Designing a minibinder against a pentapeptide repeat protein

The starting design is a 78-residue minibinder that lays two helices and the loop between them against a pentapeptide repeat-containing protein from Rhodobacterales. The structures and binding effects described here may be plausible, but all are computed and none is measured.

Target sequence: MYAIPLVATLLLAAQNASADPNAEIRMLGNCADCAITGEDYSDRPLMGLDLSNADVSDVDFSNTSMSVAVLDGARLNGVNFDGADLRGATFVNARLSNVSFAGADLTGAVFEGAVLVDSDLSAARLCKTQLPDDAMANDGCGEN

Starting binder: GLSEKEKEEVFDFIEIKADVMADMLDNGIPGVPEDDKELKEEVMEDRINKHVKTLPIPKEDEEEYKEELKREIERRRR

Structure prediction before any mutation:
């Protein structure tokens, strides 16, 4: 008697909207429009990661290499960027609530149109940093 | 057009981005095989396009500054 193989066991395809976004948290990963909650990505090389329009809550990005990351239009709630390399990263029109940047490097970062709530940029290195009001911050450049 | 001060600020952004992007290309991209050059170029082109849109420039100048960023990346490649 032959057992019929269960074809349903081959249907492991994740649904696109809820596919494992953790696989996209990598250098030059595409996590645009992702939803990420409660993850620890500290110390990872994430240069050029695309989080545009992502919904990110209670995530640890401390001490990451996130230079030239794209966070335009992202909603960030309770996110930790402490000690992160964010040189040239962009937060255009992002919404930040309870986001920490202590010791982060925001050299060349862009916050045009961003809304910051309980998210203090002054604890980061600000050199050639475009602030939400379009002003340039150079406090962290030191002596020219 | 942009004032000379505004052009200087845009160039500063381009230099910072080009430094980082050239280093990324020189050191390889985790999860992308080194012999899959088409994928690497496609992903990097996508990011270059996104970053050019963040520059404080008029929309009609985006193509000019995209080419400038690409040139600066290539100048910095090993």
């Amino acid at each position: 008697m032959y057992a019929i193989p269960l074809v349903a066991t081959l249907l492991l395809a994740a649904q696109n909207a809820s596919a494992d976004p953790n696989a996209e948290i990598r250098m030059l990963g595409n996590c645009a429009d992702c939803a990420i909650t409660g993850e620890d990505y500290s110390d990872r090389p994430l240069m050029g990661l695309d989080l545009s329009n992502a919904d990110v809550s209670d995530v640890d990005f401390s001490n990451t290499s996130m230079s030239v990351a794209v966070l335009d239009g992202a909603r960030l709630n309770g996110v930790n960027f402490d000690g992160a390399d964010l040189r040239g990263a962009t937060f255009v029109n992002a919404r930040l609530s309870n986001v920490s940047f202590a010791g982060a490097d925001l050299t060349g970062a862009v916050f045009e149109g961003a809304v910051l709530v309980d998210s203090d940029l002054s604890a980061a290195r600000l050199c050639k940093t475009q602030l939400p009001d379009d002003a340039m911050a150079n406090d962290g450049c030191g002596e020219n | 057009g942009l004032s000379e001060k505004e052009k200087e600020e845009v160039f500063d952004f381009i230099e910072i981005k080009a430094d980082v992007m050239a280093d990324m290309l020189d050191n390889g991209i985790p999860g992308v095989p080194e012999d899959d050059k088409e994928l690497k170029e496609e992903v990097m082109e996508d990011r270059i396009n996104k970053h050019v849109k963040t520059l404080p420039i008029p929309k009609e100048d985006e193509e000019e500054y995209k080419e400038e960023l690409k040139r600066e990346i290539e100048r910095r490649r090993r």

On the binder's first helix, D12 forms a salt bridge with target K128, F13 rests against target G108, V110 and M136, and V20 and M24 cover the loops around target V68 and M47. On the second, R47 hydrogen-bonds to the backbone of target L28, G29 and G48, K50 pairs with target D50, H51 bonds to the backbone of target V68, and T54 meets target T90 and V92. Mutations always refer to the binder, and each variant is made from, and compared with, the best design so far.

1. What happens with E9R+V20F on the first helix? The modelled interaction gets stronger. Binder E9 only grazes target M136, whereas arginine lies against it and hydrogen-bonds to the backbone of target D134. Phenylalanine keeps valine's contacts with target S67 and V68 and also reaches R87. Either gain could be responsible, and both mutations are carried forward.

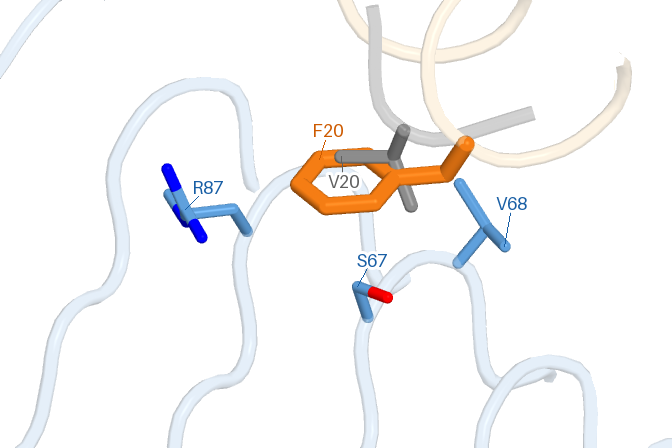
V20F beside target S67, V68 and R87, with the old side chain gray, the new one orange and target residues blue. Throughout, dashed lines are the polar contacts of just the one model drawn; some don't hold up in repeat predictions, and the text doesn't count them.

2. How does P30A, in the connecting loop, fare? It is predicted to be harmless, but no improvement. Proline touches target M27 and makes a backbone hydrogen bond to target R26; alanine instead meets target L46 and L49 and bonds to the backbone of M47. The loop seems to exchange one foothold for a comparable one, and proline stays.

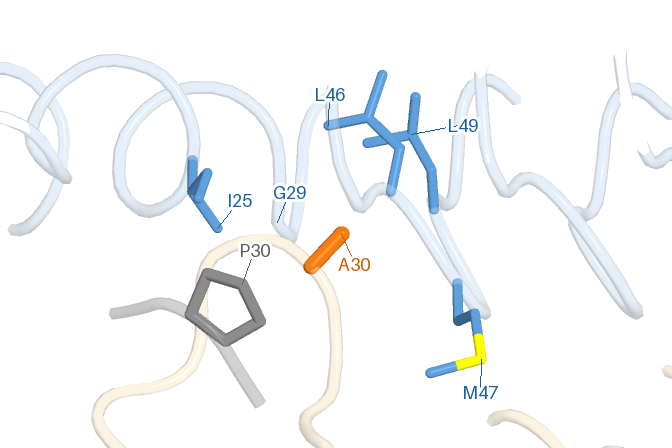
P30A near target L46, M47 and L49, with the old binder laid onto the new pose.

3. What about F13G+E42I, one mutation in each helix? The pair is predicted to be very harmful, leaving no reliable binding arrangement. Glycine removes the ring that covers target G108, V110 and M136, and it tends to destabilize helices. Binder E42 has no lasting contact to lose, so F13G is the likelier cause, though it is not tested alone.

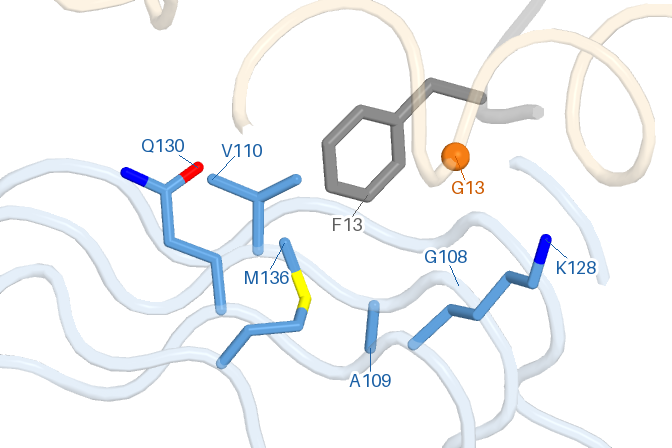
F13G with target G108, V110 and M136.

4. Where does R9L+M44F lead? The modelled interaction gets much weaker, and the binder's placement becomes uncertain. Leucine cannot reproduce arginine's side-chain hydrogen bond to the backbone of target D134. On the second helix, a rigid ring replaces the flexible methionine touching target L28. Either could account for the loss.

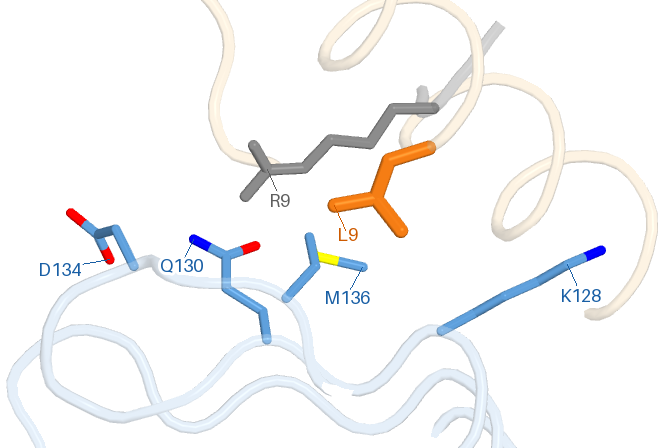
R9L near target D134 and M136, with the variant laid onto the earlier design's pose.

5. What is the effect of M24F+R47L? The modelled interaction gets weaker. Binder F24 retains methionine's contacts with target M27, L28 and M47 and adds V68. Leucine at 47, however, only brushes the surface, giving up arginine's hydrogen bonds to the target backbone. Those lost bonds probably outweigh anything the ring adds.

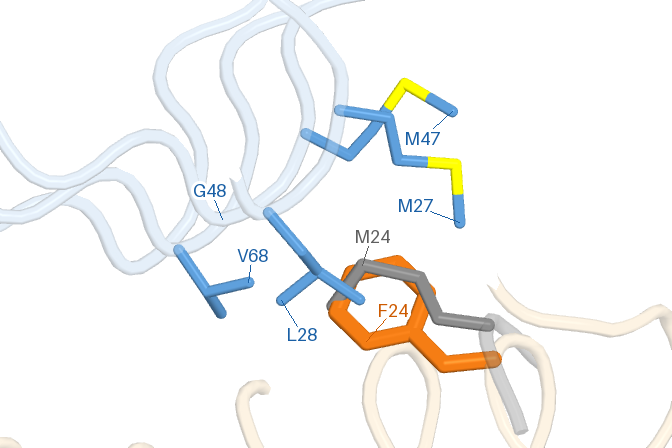
M24F among target M27, L28, M47 and V68.

6. How do L39G+H51W play out on the second helix? Together they are predicted to be harmful. Tryptophan keeps histidine's hydrogen bond to the backbone of target V68 but loses touch with V70 and T90, and binder F20 moves off target S67 and R87. The larger ring may fit poorly. Position 39 stays clear of the target, although glycine there could loosen the helix.

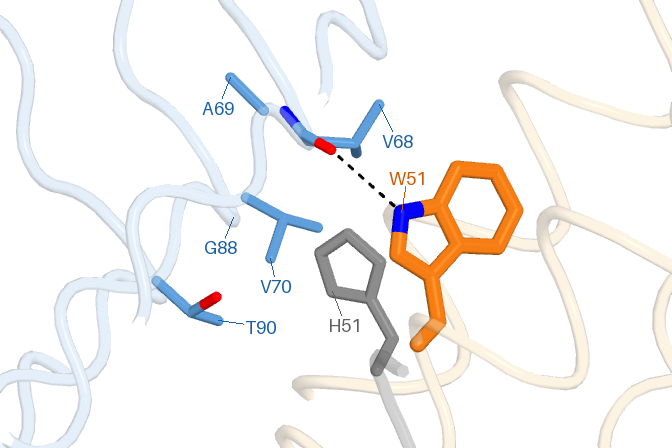
H51W beside target V68, V70 and T90.

7. What does T54R do by itself? The modelled interaction becomes far weaker, with no dependable docking. Binder T54 sits against target T90 and V92, a spot suited to a compact side chain. A long, charged arginine is probably hard to accommodate there.

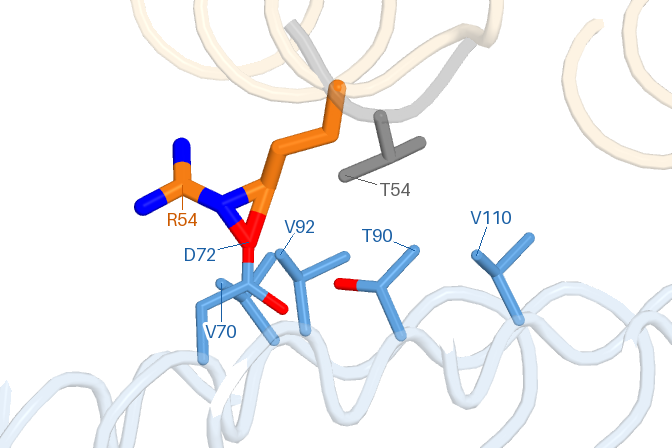
T54R near target T90 and V92.

8. What follows from F13I+R47Q? This variant is predicted to be very harmful. The binder shifts, and isoleucine holds only target V110, losing the ring's contacts with G108 and M136. Glutamine still touches target L28 but makes none of arginine's backbone hydrogen bonds, despite being polar. Both sites lose contacts, so the blame cannot be divided.

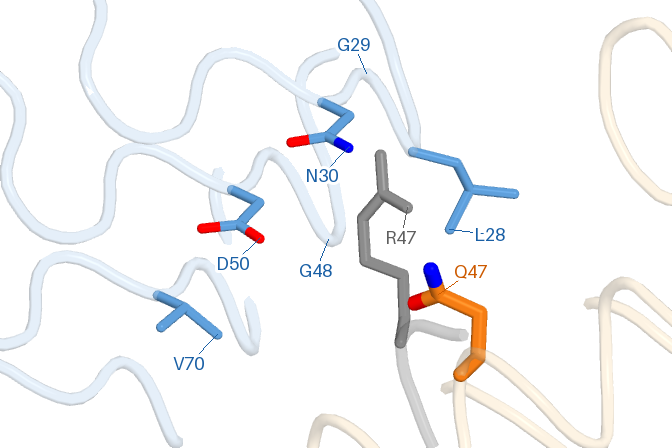
R47Q near target L28, G29, G48 and D50.

9. And R47M alone? The modelled interaction gets much weaker. Methionine is long enough to touch target L28, but it cannot donate hydrogen bonds to the target backbone, and the contact with target D50 goes too. This isolates position 47 and suggests that arginine's charged tip matters. The milder loss with M24F+R47L is not clearly explained by the contacts.

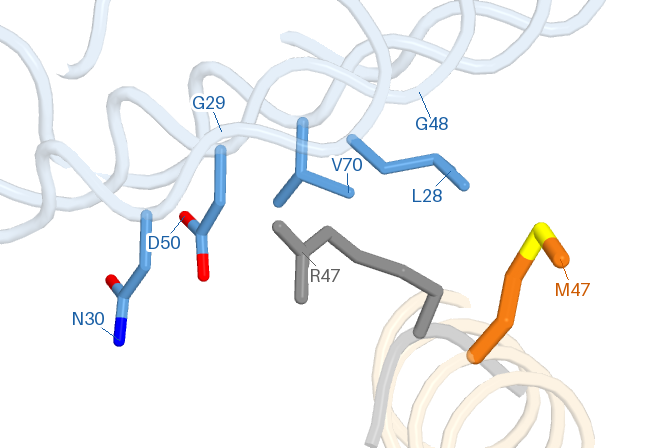
R47M with target L28, G29, G48 and D50.

10. What comes of P30S+P56D, both in loops? They are predicted to be very harmful, and no convincing complex emerges. Binder P30 lies against target M27, while P56 just skims target Q130. Replacing both prolines may loosen the loops, and aspartate adds a charge near the interface. Since alanine is tolerated at 30, proline itself seems dispensable there.

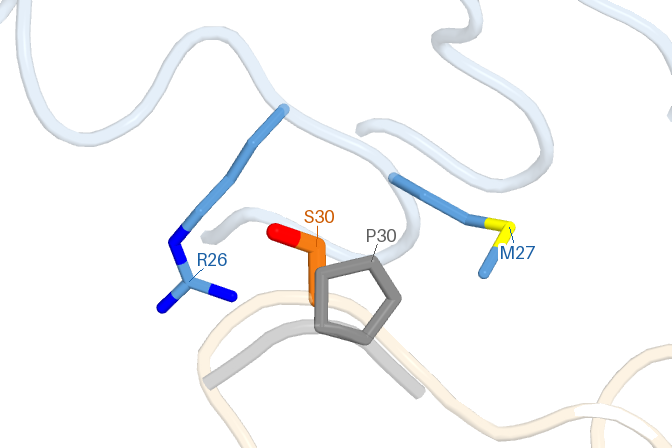
P30S near target R26 and M27, with the variant laid onto the earlier design's pose.

11. How does the first helix take F13S+F20W? The modelled interaction weakens greatly, and the binder finds no trustworthy position. Small, polar serine is a poor substitute for a ring against target V110 and M136, while tryptophan may crowd target S67, V68 and R87. Every replacement of binder F13 has fared badly, but always alongside another mutation.

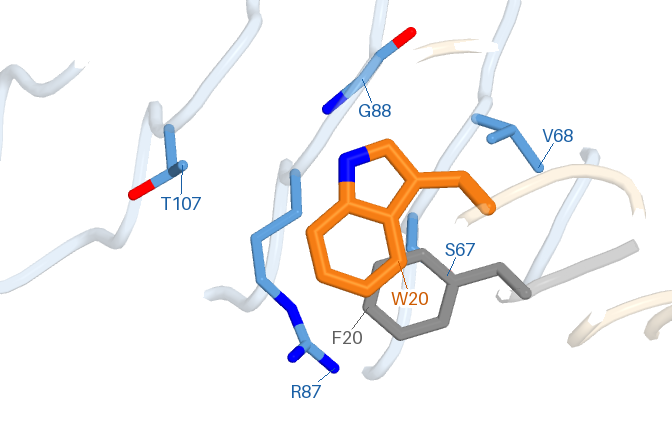
F20W beside target S67, V68 and R87.

12. What does the charge reversal D12R bring? It is predicted to be very harmful, leaving the docking unresolved. Binder D12 forms a salt bridge with target K128. Arginine removes that attraction and puts a positive charge opposite the lysine, a likely explanation for so large a loss from one mutation.

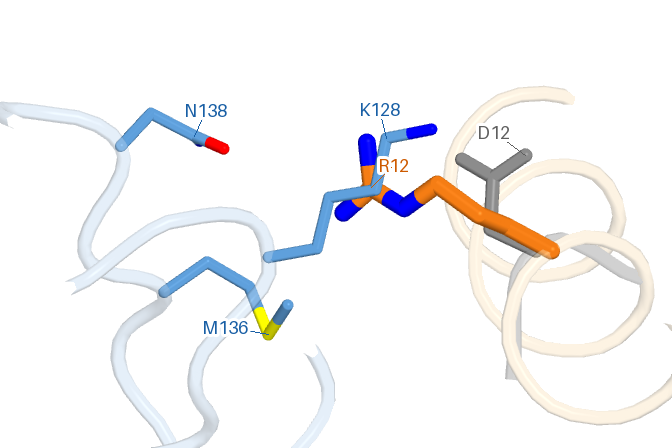
D12R near target K128, with the variant laid onto the earlier design's pose.

13. What about I57V, in the loop after the second helix? It is predicted to be helpful. Neither isoleucine nor the smaller valine makes sustained contact with the target, so the contacts do not explain the gain. V57 joins R9 and F20 in the best design so far.

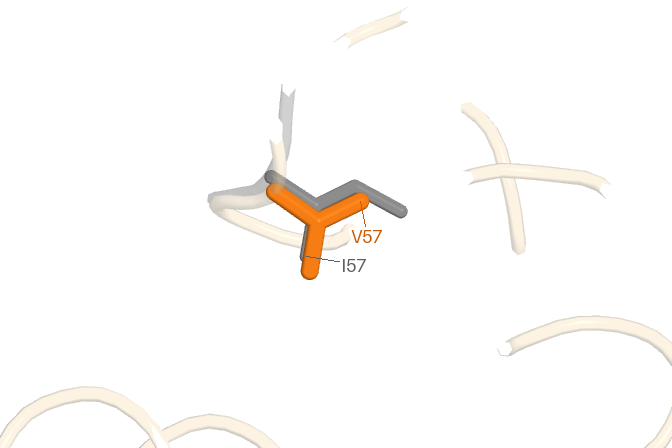
I57V, with no target residue close enough to be drawn.

14. What happens when neighbors change together in I16N+K17E? The modelled interaction gets far weaker, with no credible placement. Binder I16 lightly touches target R87, G88, T107 and G108, while K17 meets target V68 and hydrogen-bonds to the backbone of G88. Asparagine gives up nonpolar surface and glutamate cannot donate that bond; either may matter.

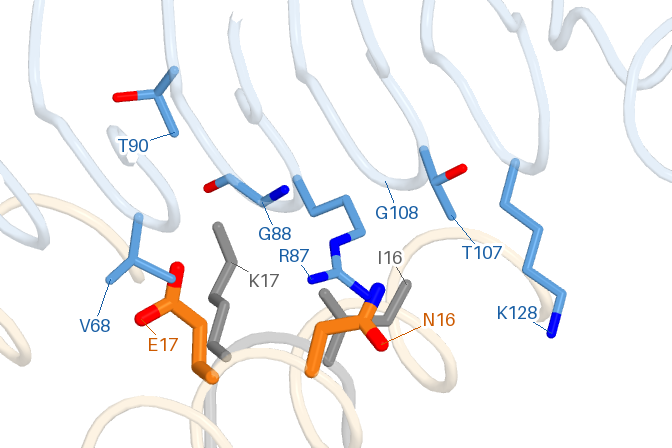
I16N+K17E near target V68, R87, G88 and G108, with the variant laid onto the earlier design's pose.

15. How does F20V+M24Y turn out? The combination is predicted to be very harmful, and its binding arrangement is unclear. Valine withdraws the ring that reaches target R87, and tyrosine brings bulk and a hydroxyl to where methionine meets target M27, L28, M47 and G48. The starting design docks with valine at 20, which casts suspicion on tyrosine or on the pairing.

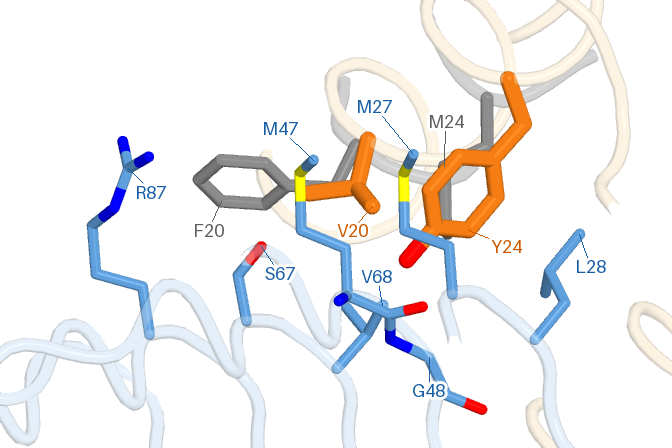
F20V+M24Y among target M27, L28, M47, V68 and R87.

16. What does swapping one hydrophobic residue for another in I16M do? The modelled interaction gets much weaker. Methionine actually makes firmer contact with target T107 and G108 than isoleucine does, while binder M24 loses target M27. These changes hardly explain the size of the loss, though isoleucine's branched shape may seat the helix better.

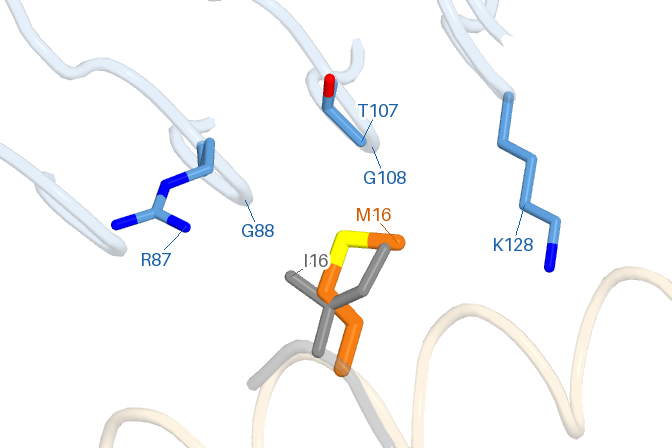
I16M beside target R87, G88, T107 and G108.

17. Where does G1M+F20L take the design? The modelled interaction gets stronger. Leucine keeps the ring's contacts with target S67, V68 and R87. Binder R9 gains a salt bridge to target D134 and I16 settles against target G108 and K128, although binder K17 loses its contacts. Leucine may let the helix sit better, but M1, despite staying off the target, cannot be ruled out. Both are carried forward.

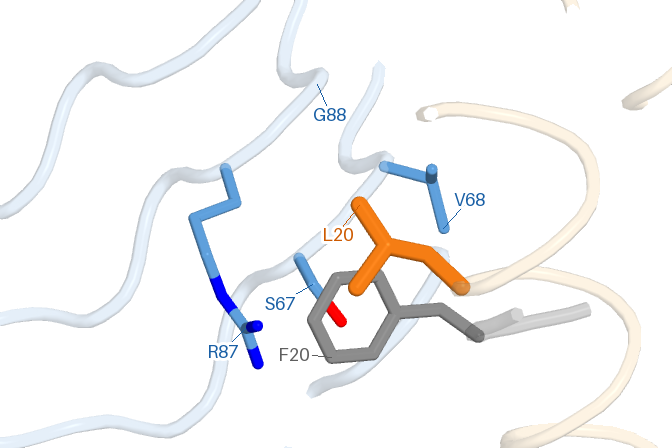
F20L with target S67, V68 and R87.

18. What is the result of L39Y+V43A on the second helix? It is predicted to be harmful. Neither original residue holds the target in the best design so far, whereas tyrosine meets target R26 and bonds to the backbone of L28, and alanine touches L28. Meanwhile, binder P30 loses target L46 and M47, and binder M24 loses target G48. The new contacts may come at the expense of more useful ones.

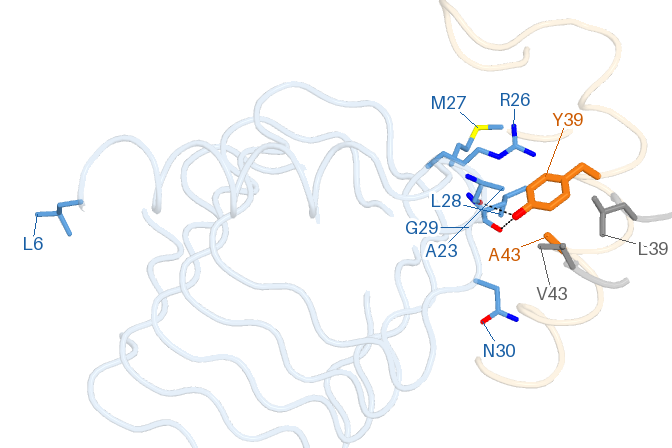
L39Y+V43A near target R26, M27 and L28.

The best design overall is variant 17, which differs from the start by G1M+E9R+V20L+I57V. Its interface is modelled with confidence, and its predicted interaction is much stronger than the starting design's.

Final binder: MLSEKEKERVFDFIEIKADLMADMLDNGIPGVPEDDKELKEEVMEDRINKHVKTLPVPKEDEEEYKEELKREIERRRR

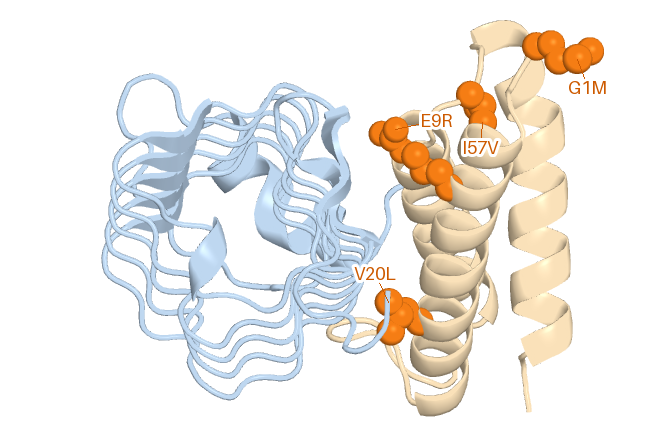
The final complex, with the target pale blue, the binder pale orange and side chains that differ from the start as orange spheres.

What does this target want from a binder? The predictions favor polar anchors around a closely fitted hydrophobic face. The clearest cases are aspartate at binder position 12, facing target K128, and arginine at 47, bonding to the backbone of target G29 and G48. Single mutations also support isoleucine at 16 and compact threonine at 54, against target T90 and V92.

Paired mutations point, less firmly, to arginine at 9 for target D134, phenylalanine at 13 over target V110 and M136, leucine at 20 and histidine at 51 beside target V68, and methionine at 24 against target M47. Binder K50 keeps its salt bridge to target D50 but is untested, and valine at 57 is favored for reasons the contacts do not reveal.

The predictions argue against a positive charge at 12, losing the hydrogen bonds at 47, shrinking the ring at 13, and adding bulk at 24, 51 or 54. A new contact is no guarantee of progress, because it can displace those the binder already has.